Designing a nanobody against Chironomus acylphosphatase

The target is acylphosphatase from Chironomus: MGMDDTNLLVQCDFEVYGHVQGVGFTKHCRDNCLNAGIHGWVKNSKKGTIVGKMQGLKPEVDKMVEWLRHIGCPGSKIEKCEFENWNTINRVDYKDFEIRF

The starting nanobody, numbered sequentially along its chain: EVQLVESGGGLVRAGGSLRLSCAASLRTSSIIIDGMGWFRQDPGKEREFVAAIRSSDDYASYPDSVKGRFTISKDNARNAVYLQMNNLKPEDTAVYYCAVFTYDTRYPYFNIYWGQGTQVTVSS

Here is the predicted structure of the unmutated complex.
């Protein structure tokens, strides 16, 4: 498994904690994911976090993970970021990357 | 598209200090720096996040292992980032890599560029 990681499709669920709502985080996340060819969705959760799902090529998802953990959008303050349900997939389940409400 | 030059590593006694520097050279004006940071890696171990700072403001982040000892700063005019490392411990020994998070406006693409690394060795 994984000898040519550049062609692996992966998915994960994410949740970003901190001062992350009301600062344009979902829009920046969507723009970055679209530009990276990552499919899925993101939304503001009821408990004040950002939640979503990413599906894409492993190198692109890995780069987006670093952005979610350490940079974020302007004005955000990221206290922690959790990633769950990592696995390889054979195809993406979403047409693009969208903001849900 | 982005070249990074790191400096400031070396050998230091435990309890000592070092200051790392990294300057980014952008080959085109279409590349926007979103943030810069530092990661480190010991031989045989996974790369570890050390510090990052956003370009748009001065928001900085650190893991608990270096909080209070390391301070990241930047000079946007020079596309440079600095890491002040105080009260160094033997476990801080690693190759330190500069990282630059970018966006290219010509064909929108998010990327991370990495430096060649600079060795930091902390002796007891």
């Amino acid at each position: 498994m994984g000898m040519d990681d550049t062609n692996l499709l992966v998915q994960c669920d994410f949740e970003v904690y901190g001062h992350v709502q009301g600062v344009g985080f979902t829009k920046h996340c969507r723009d970055n994911c679209l530009n990276a060819g990552i499919h899925g969705w993101v939304k503001n959760s009821k408990k004040g976090t950002i939640v979503g799902k990413m599906q894409g090529l492993k190198p692109e998802v890995d780069k987006m993970v670093e952005w979610l953990r350490h940079i974020g959008c302007p004005g955000s303050k990221i206290e922690k970021c959790e990633f769950e349900n990592w696995n390889t997939i054979n195809r993406v389940d979403y047409k693009d990357f969208e903001i849900r409400f | 598209e982005v070249q990074l030059v790191e400096s400031g590593g070396g050998l230091v006694r435990a309890g000592g200090s070092l200051r790392l520097s990294c300057a980014a050279s952008l080959r085109t004006s279409s590349i926007i720096i979103d943030g810069m940071g530092w990661f480190r890696q010991d031989p045989g171990k996974e790369r570890e996040f050390v510090a990052a700072i956003r370009s748009s403001d001065d928001y900085a982040s650190y893991p608990d292992s270096v909080k209070g000892r390391f301070t990241i700063s930047k000079d946007n005019a020079r596309n440079a980032v600095y890491l002040q490392m105080n009260n160094l411990k033997p476990e801080d020994t690693a190759v330190y890599y500069c990282a630059v998070f970018t966006y290219d406006t010509r064909y929108p693409y998010f990327n991370i560029y990495w430096g060649q690394g600079t060795q930091v060795t902390v002796s007891s």

All structures here, and all gains or losses in binding, are computed predictions that no measurement has confirmed.

Step 1 pairs Pro108Gln with Ile112Gln in the binder's CDR3, where the proline rests on target Asn35 and the isoleucine on Lys63 and Glu66. Is predicted binding better, worse or the same?

Result: worse, so the starting design stays. Gln108 makes a backbone hydrogen bond to Asn35, Gln112 keeps both neighbours, and binder Tyr103 loses its hydrogen bond to Asn35. Neither change can be blamed alone.

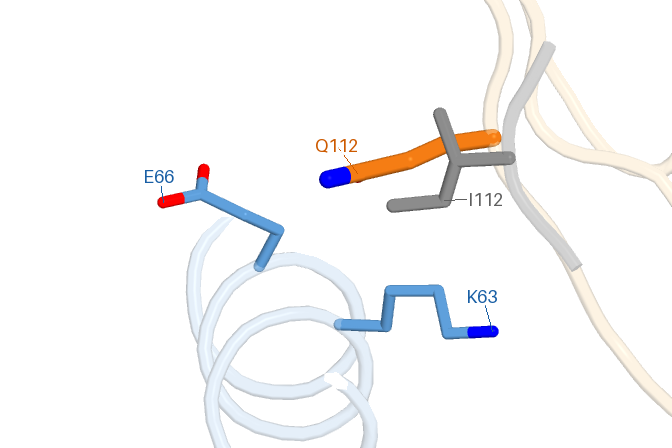
Ile112Gln beside target Lys63 and Glu66, with the old side chain gray, the new one orange and target residues blue. In every panel, a dashed line is a polar contact in that particular model; the description keeps to bonds found in a majority of the models.

Step 2 is Phe101Asn, replacing a CDR3 ring that lies against target Glu66 and Ile71. How is the computed favourability of binding affected?

Result: it falls sharply. The complex cannot be modelled with confidence. A small polar amide is probably a poor substitute for a broad nonpolar ring.

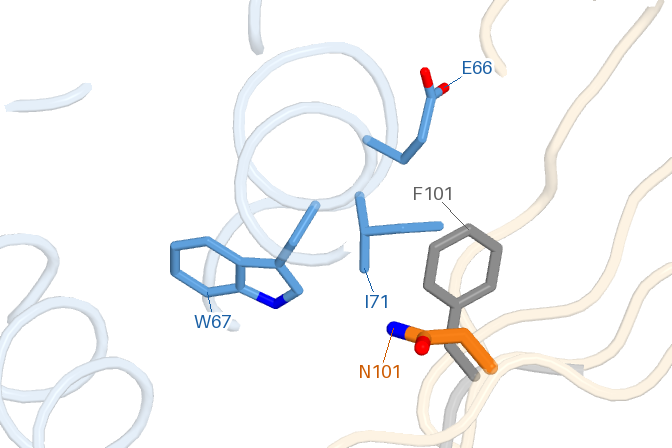
Phe101Asn with target Glu66, Trp67 and Ile71.

Step 3 tries Ile112Ala alone, shortening the side chain that meets target Lys63 and Glu66. If built, would it be expected to beat the starting design?

Result: probably not; it falls short. Alanine reaches Lys63 but not Glu66, suggesting that isoleucine usefully covers the carbon stems of both charged residues.

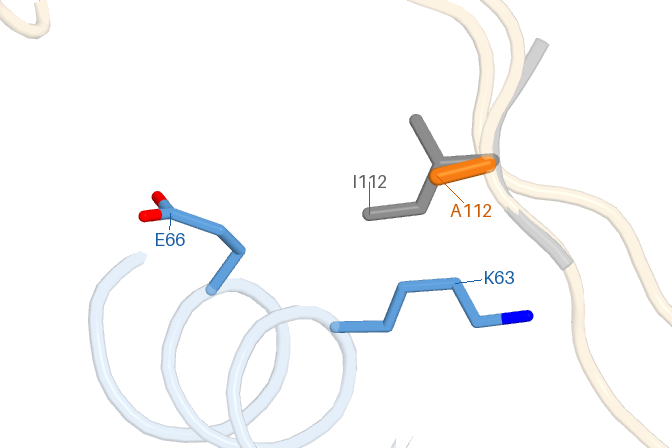
Ile112Ala with target Lys63 and Glu66.

Step 4 puts valine in place of the ring on target Glu66 and Ile71. Does Phe101Val hurt or help predicted binding?

Result: it hurts badly. Valine retains only Ile71, so being nonpolar is apparently not enough here.

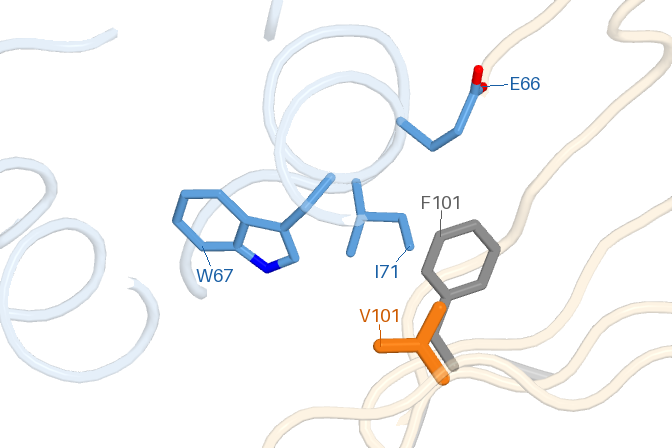
Phe101Val with target Glu66, Trp67 and Ile71.

Step 5 is Phe110Met, at a CDR3 residue that contacts target Lys63 and Trp67. Would it tighten or loosen the modelled grip?

Result: tighten it, and Met110 is carried forward. Methionine keeps both contacts and adds Asn32 and Met64, while binder Tyr109 gains target Ala36. A flexible chain probably fits between these helical residues better than a rigid ring. The Tyr103 bond to Asn35 disappears here too, so it seems dispensable.

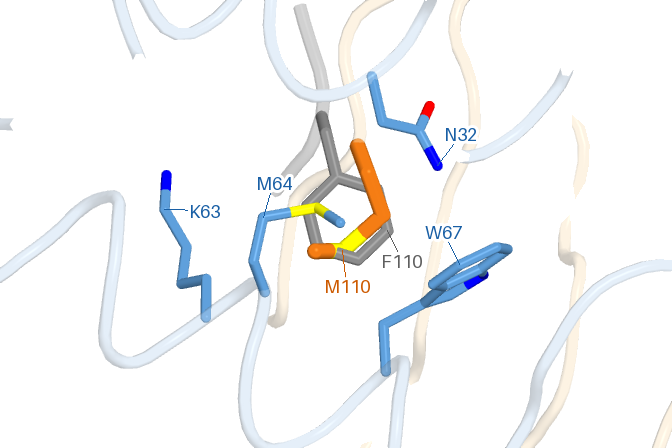
Phe110Met with target Asn32, Lys63, Met64 and Trp67.

Step 6 is Phe101Arg, with the phenylalanine now touching target Trp67 as well as Glu66 and Ile71. Is predicted binding better than, worse than or the same as in the best design so far?

Result: far worse, with no reliable model of the complex. Arginine could in principle pair with Glu66, but putting a charge against Trp67 and Ile71 is likely costly.

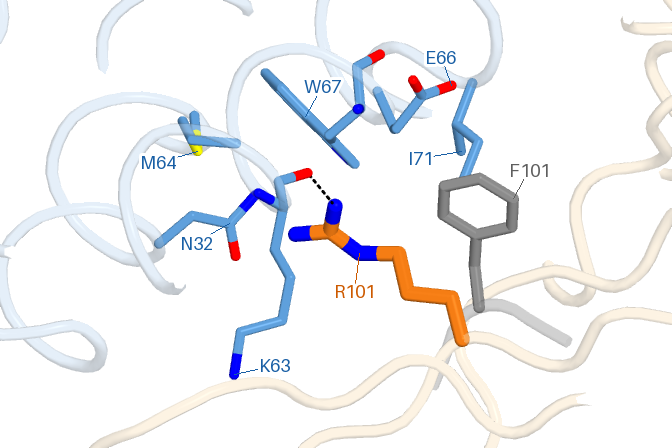
Phe101Arg with nearby target residues, including Glu66, Trp67 and Ile71.

Step 7 combines Tyr103Trp and Pro108Leu in CDR3. The tyrosine only grazes target Asn32, and the proline's backbone hydrogen-bonds to Asn35. What happens to the computed favourability of binding?

Result: it goes up, and both changes are kept. Trp103 brushes Asn32 and Asn35, and Leu108 preserves the backbone bond. Such similar contacts do not explain the gain, and neither change can claim it alone.

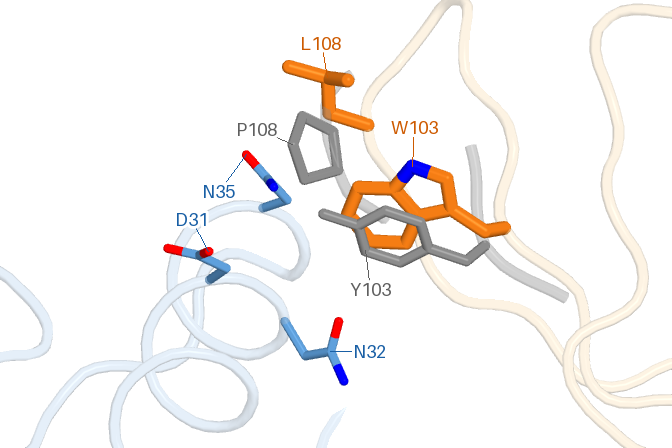
Tyr103Trp and Pro108Leu with target Asp31, Asn32 and Asn35.

Step 8 is Asn111Ser, at a CDR3 residue that hydrogen-bonds to target Lys63. Would this variant be expected to outdo the best design so far?

Result: probably not; it falls far short. Serine hardly reaches Lys63 and the bond is gone. Asparagine's extra length probably places its oxygen where the lysine can use it.

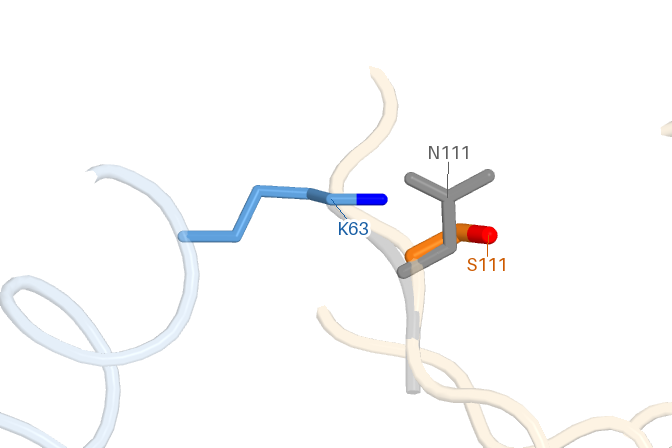
Asn111Ser with target Lys63.

Step 9 joins Tyr59Phe in CDR2 with Leu108Val. The tyrosine leans on target Lys77 and hydrogen-bonds to the backbone of Ile78, while the leucine's backbone bonds to Asn35. Does the pair hurt or help predicted binding?

Result: it hurts. Val108 keeps its bond and adds contact with Asp31. Phe59 touches Lys77 and Ile78 but has no hydroxyl for the hydrogen bond, a plausible cause that this pairing cannot isolate.

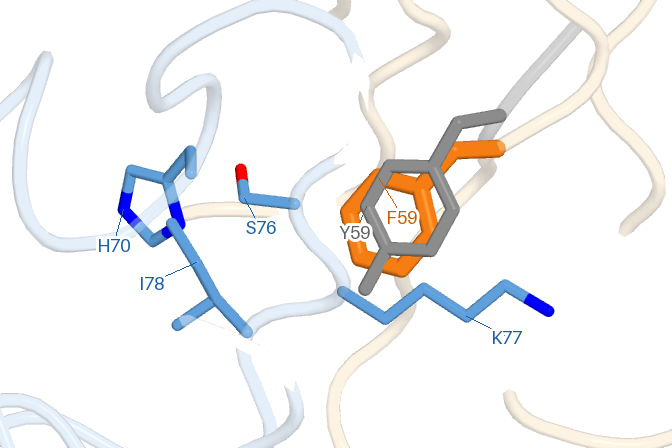
Tyr59Phe with target His70, Ser76, Lys77 and Ile78.

Step 10 is Phe101Leu, where the ring's main partners are target Glu66 and Ile71. Does the modelled grip tighten or loosen?

Result: it loosens greatly. Leucine touches Trp67 and Ile71 but misses Glu66, and binder Phe39 loses target His70. Even a sizeable aliphatic group seems unable to replace the flat ring.

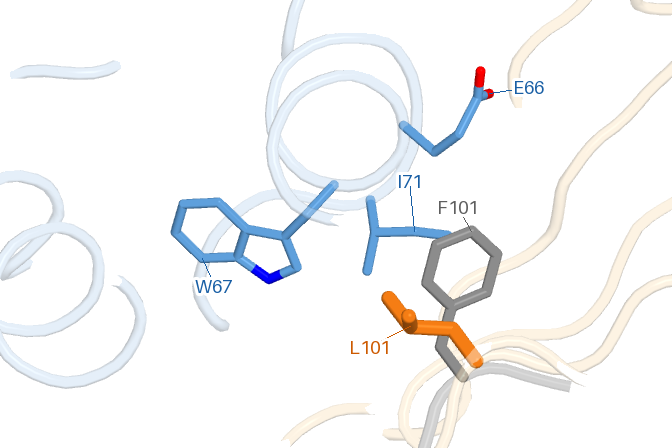
Phe101Leu with target Glu66, Trp67 and Ile71.

Step 11 tries Phe101Val in the binder that now carries Trp103, Leu108 and Met110, again replacing the ring on target Glu66 and Ile71. Is predicted binding better, worse or unchanged?

Result: far worse. Valine again holds only Ile71, and the changes nearby evidently do not make up for its small size.

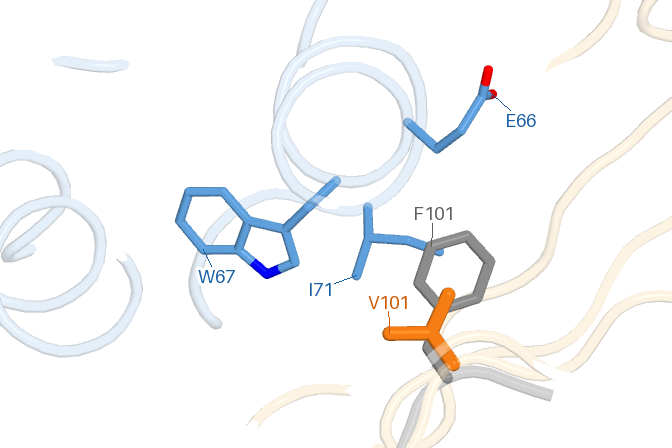
Phe101Val with target Glu66, Trp67 and Ile71.

Step 12 is Asp34Leu, at a CDR1 residue with no consistent target contact. How does the computed favourability of binding respond?

Result: it rises, and Leu34 joins the best design so far. Leucine lightly touches target Trp67 and Ile71, while binder Trp103 settles onto Asp31 and Asn32, and binder Ser56 onto Pro74. Removing a charge beside a hydrophobic patch may matter more than the faint new contact.

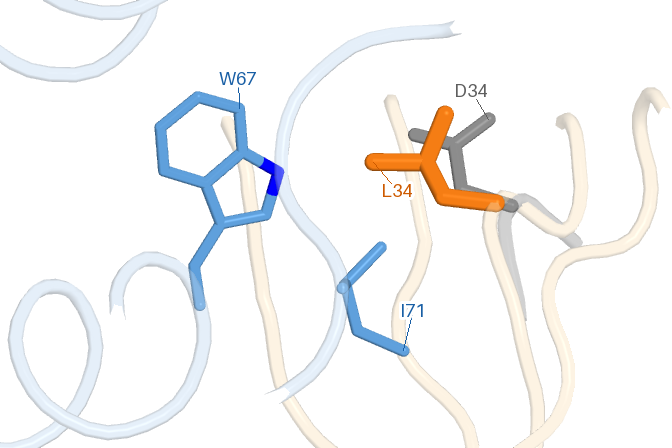
Asp34Leu with target Trp67 and Ile71.

Step 13 is Ile112Thr, at the residue spanning target Lys63 and Glu66. Would it be expected to beat the best design so far?

Result: probably not, by a wide margin. Threonine only skims Lys63, and binder Phe101 and Trp103 lose contacts too. Taken with alanine and glutamine, this suggests that the position needs both reach and nonpolar character.

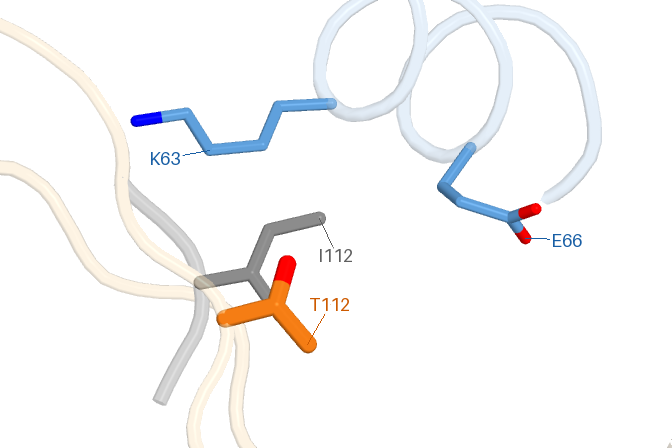
Ile112Thr with target Lys63 and Glu66.

Step 14 is Gly35Asn, at a CDR1 glycine that just grazes target Ile71. Does adding this side chain hurt or help predicted binding?

Result: it hurts badly. The new asparagine meets Ile71 and hydrogen-bonds to the backbone of target His70, but binder Phe101 loses Trp67, and Trp103 loses Asp31 and Asn32. The added bulk probably displaces neighbouring packing.

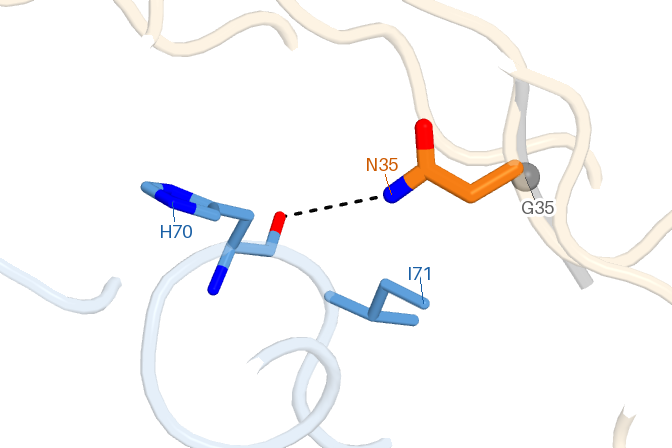
Gly35Asn with target His70 and Ile71.

Step 15 is Ala52His in CDR2, where alanine makes faint contact with target His70 and Ile71. Is the modelled grip tighter or looser?

Result: much looser. Histidine bonds to the His70 backbone and presses on Ile71, but binder Arg54 loses its packing on target Cys73 and Pro74 and a hydrogen bond to Ser76. The ring probably crowds the arginine, costing more than it adds.

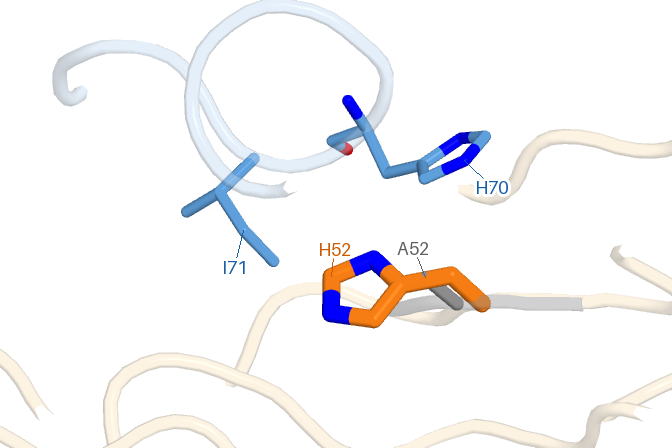
Ala52His with target His70 and Ile71.

Step 16 is Tyr59Asn, replacing the residue that lies on target Lys77 and bonds to the Ile78 backbone. Is predicted binding better, worse or the same?

Result: worse. Asparagine scarcely touches Lys77 and loses the bond, and binder Arg54 and Ser56 slip off target Pro74. Along with the phenylalanine variant, this suggests that tyrosine's ring serves to carry its hydroxyl to the target strand.

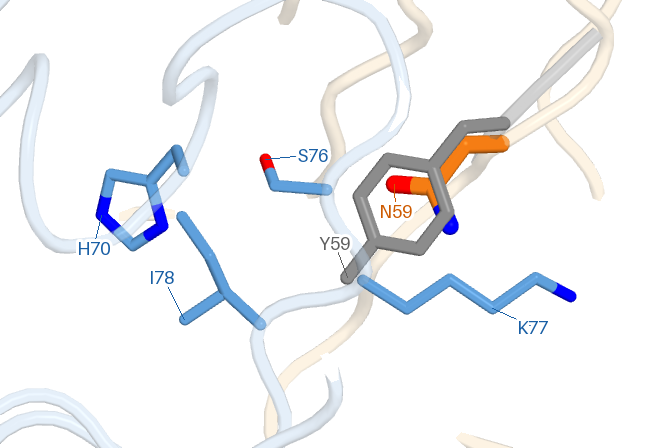
Tyr59Asn with target His70, Ser76, Lys77 and Ile78.

Step 17 is Phe101His, exchanging one ring for another against target Glu66, Trp67 and Ile71. How is the computed favourability of binding affected?

Result: it drops steeply. Histidine keeps all three neighbours, though binder Trp103 loses Asp31 and Met110 loses Asn32. With the other replacements, this points to a need for a ring that is both large and nonpolar.

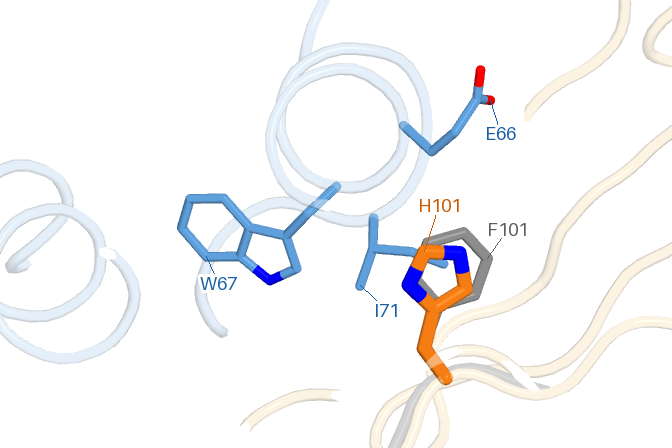
Phe101His with target Glu66, Trp67 and Ile71.

The best design overall comes from step 12 and carries Asp34Leu, Tyr103Trp, Pro108Leu and Phe110Met. Its interface is modelled with confidence, and it is predicted to bind far better than the start.

Its sequence is: EVQLVESGGGLVRAGGSLRLSCAASLRTSSIIILGMGWFRQDPGKEREFVAAIRSSDDYASYPDSVKGRFTISKDNARNAVYLQMNNLKPEDTAVYYCAVFTWDTRYLYMNIYWGQGTQVTVSS

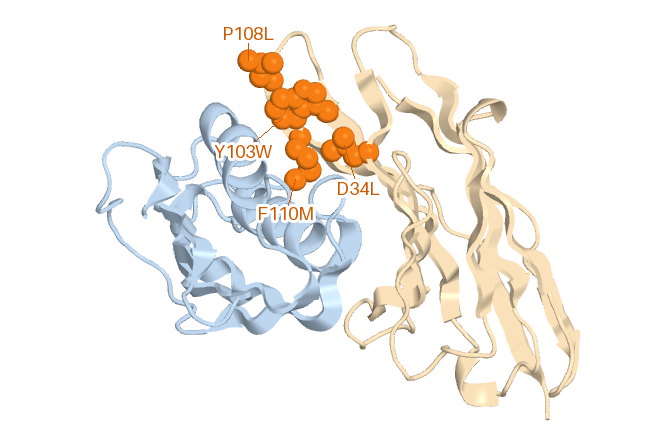
The whole final complex, with the target pale blue, the binder pale orange and side chains that differ from the start as orange spheres.

What, then, does this target want? The predictions favor nonpolar cover for its helical surface from Lys63 to Ile71: phenylalanine at binder position 101, flexible methionine at 110, isoleucine at 112, and leucine rather than aspartate at 34. Trp103 and Leu108, near target Asp31, Asn32 and Asn35, are favored as a pair.

Around that core, the predictions favor polar groups with enough reach, namely binder Asn111 to target Lys63 and binder Tyr59 to the Ile78 backbone. Binder Arg54 holds the target's Ile71 to Ser76 stretch, Tyr109 bonds to Glu60 and Lys63, and framework Phe39 and Phe49 rest on His70, though none of these four was varied.

The predictions argue against smaller, polar or charged replacements at 101, shorter or polar ones at 112, and added bulk at 35 and 52, where a new hydrogen bond comes at the expense of existing contacts.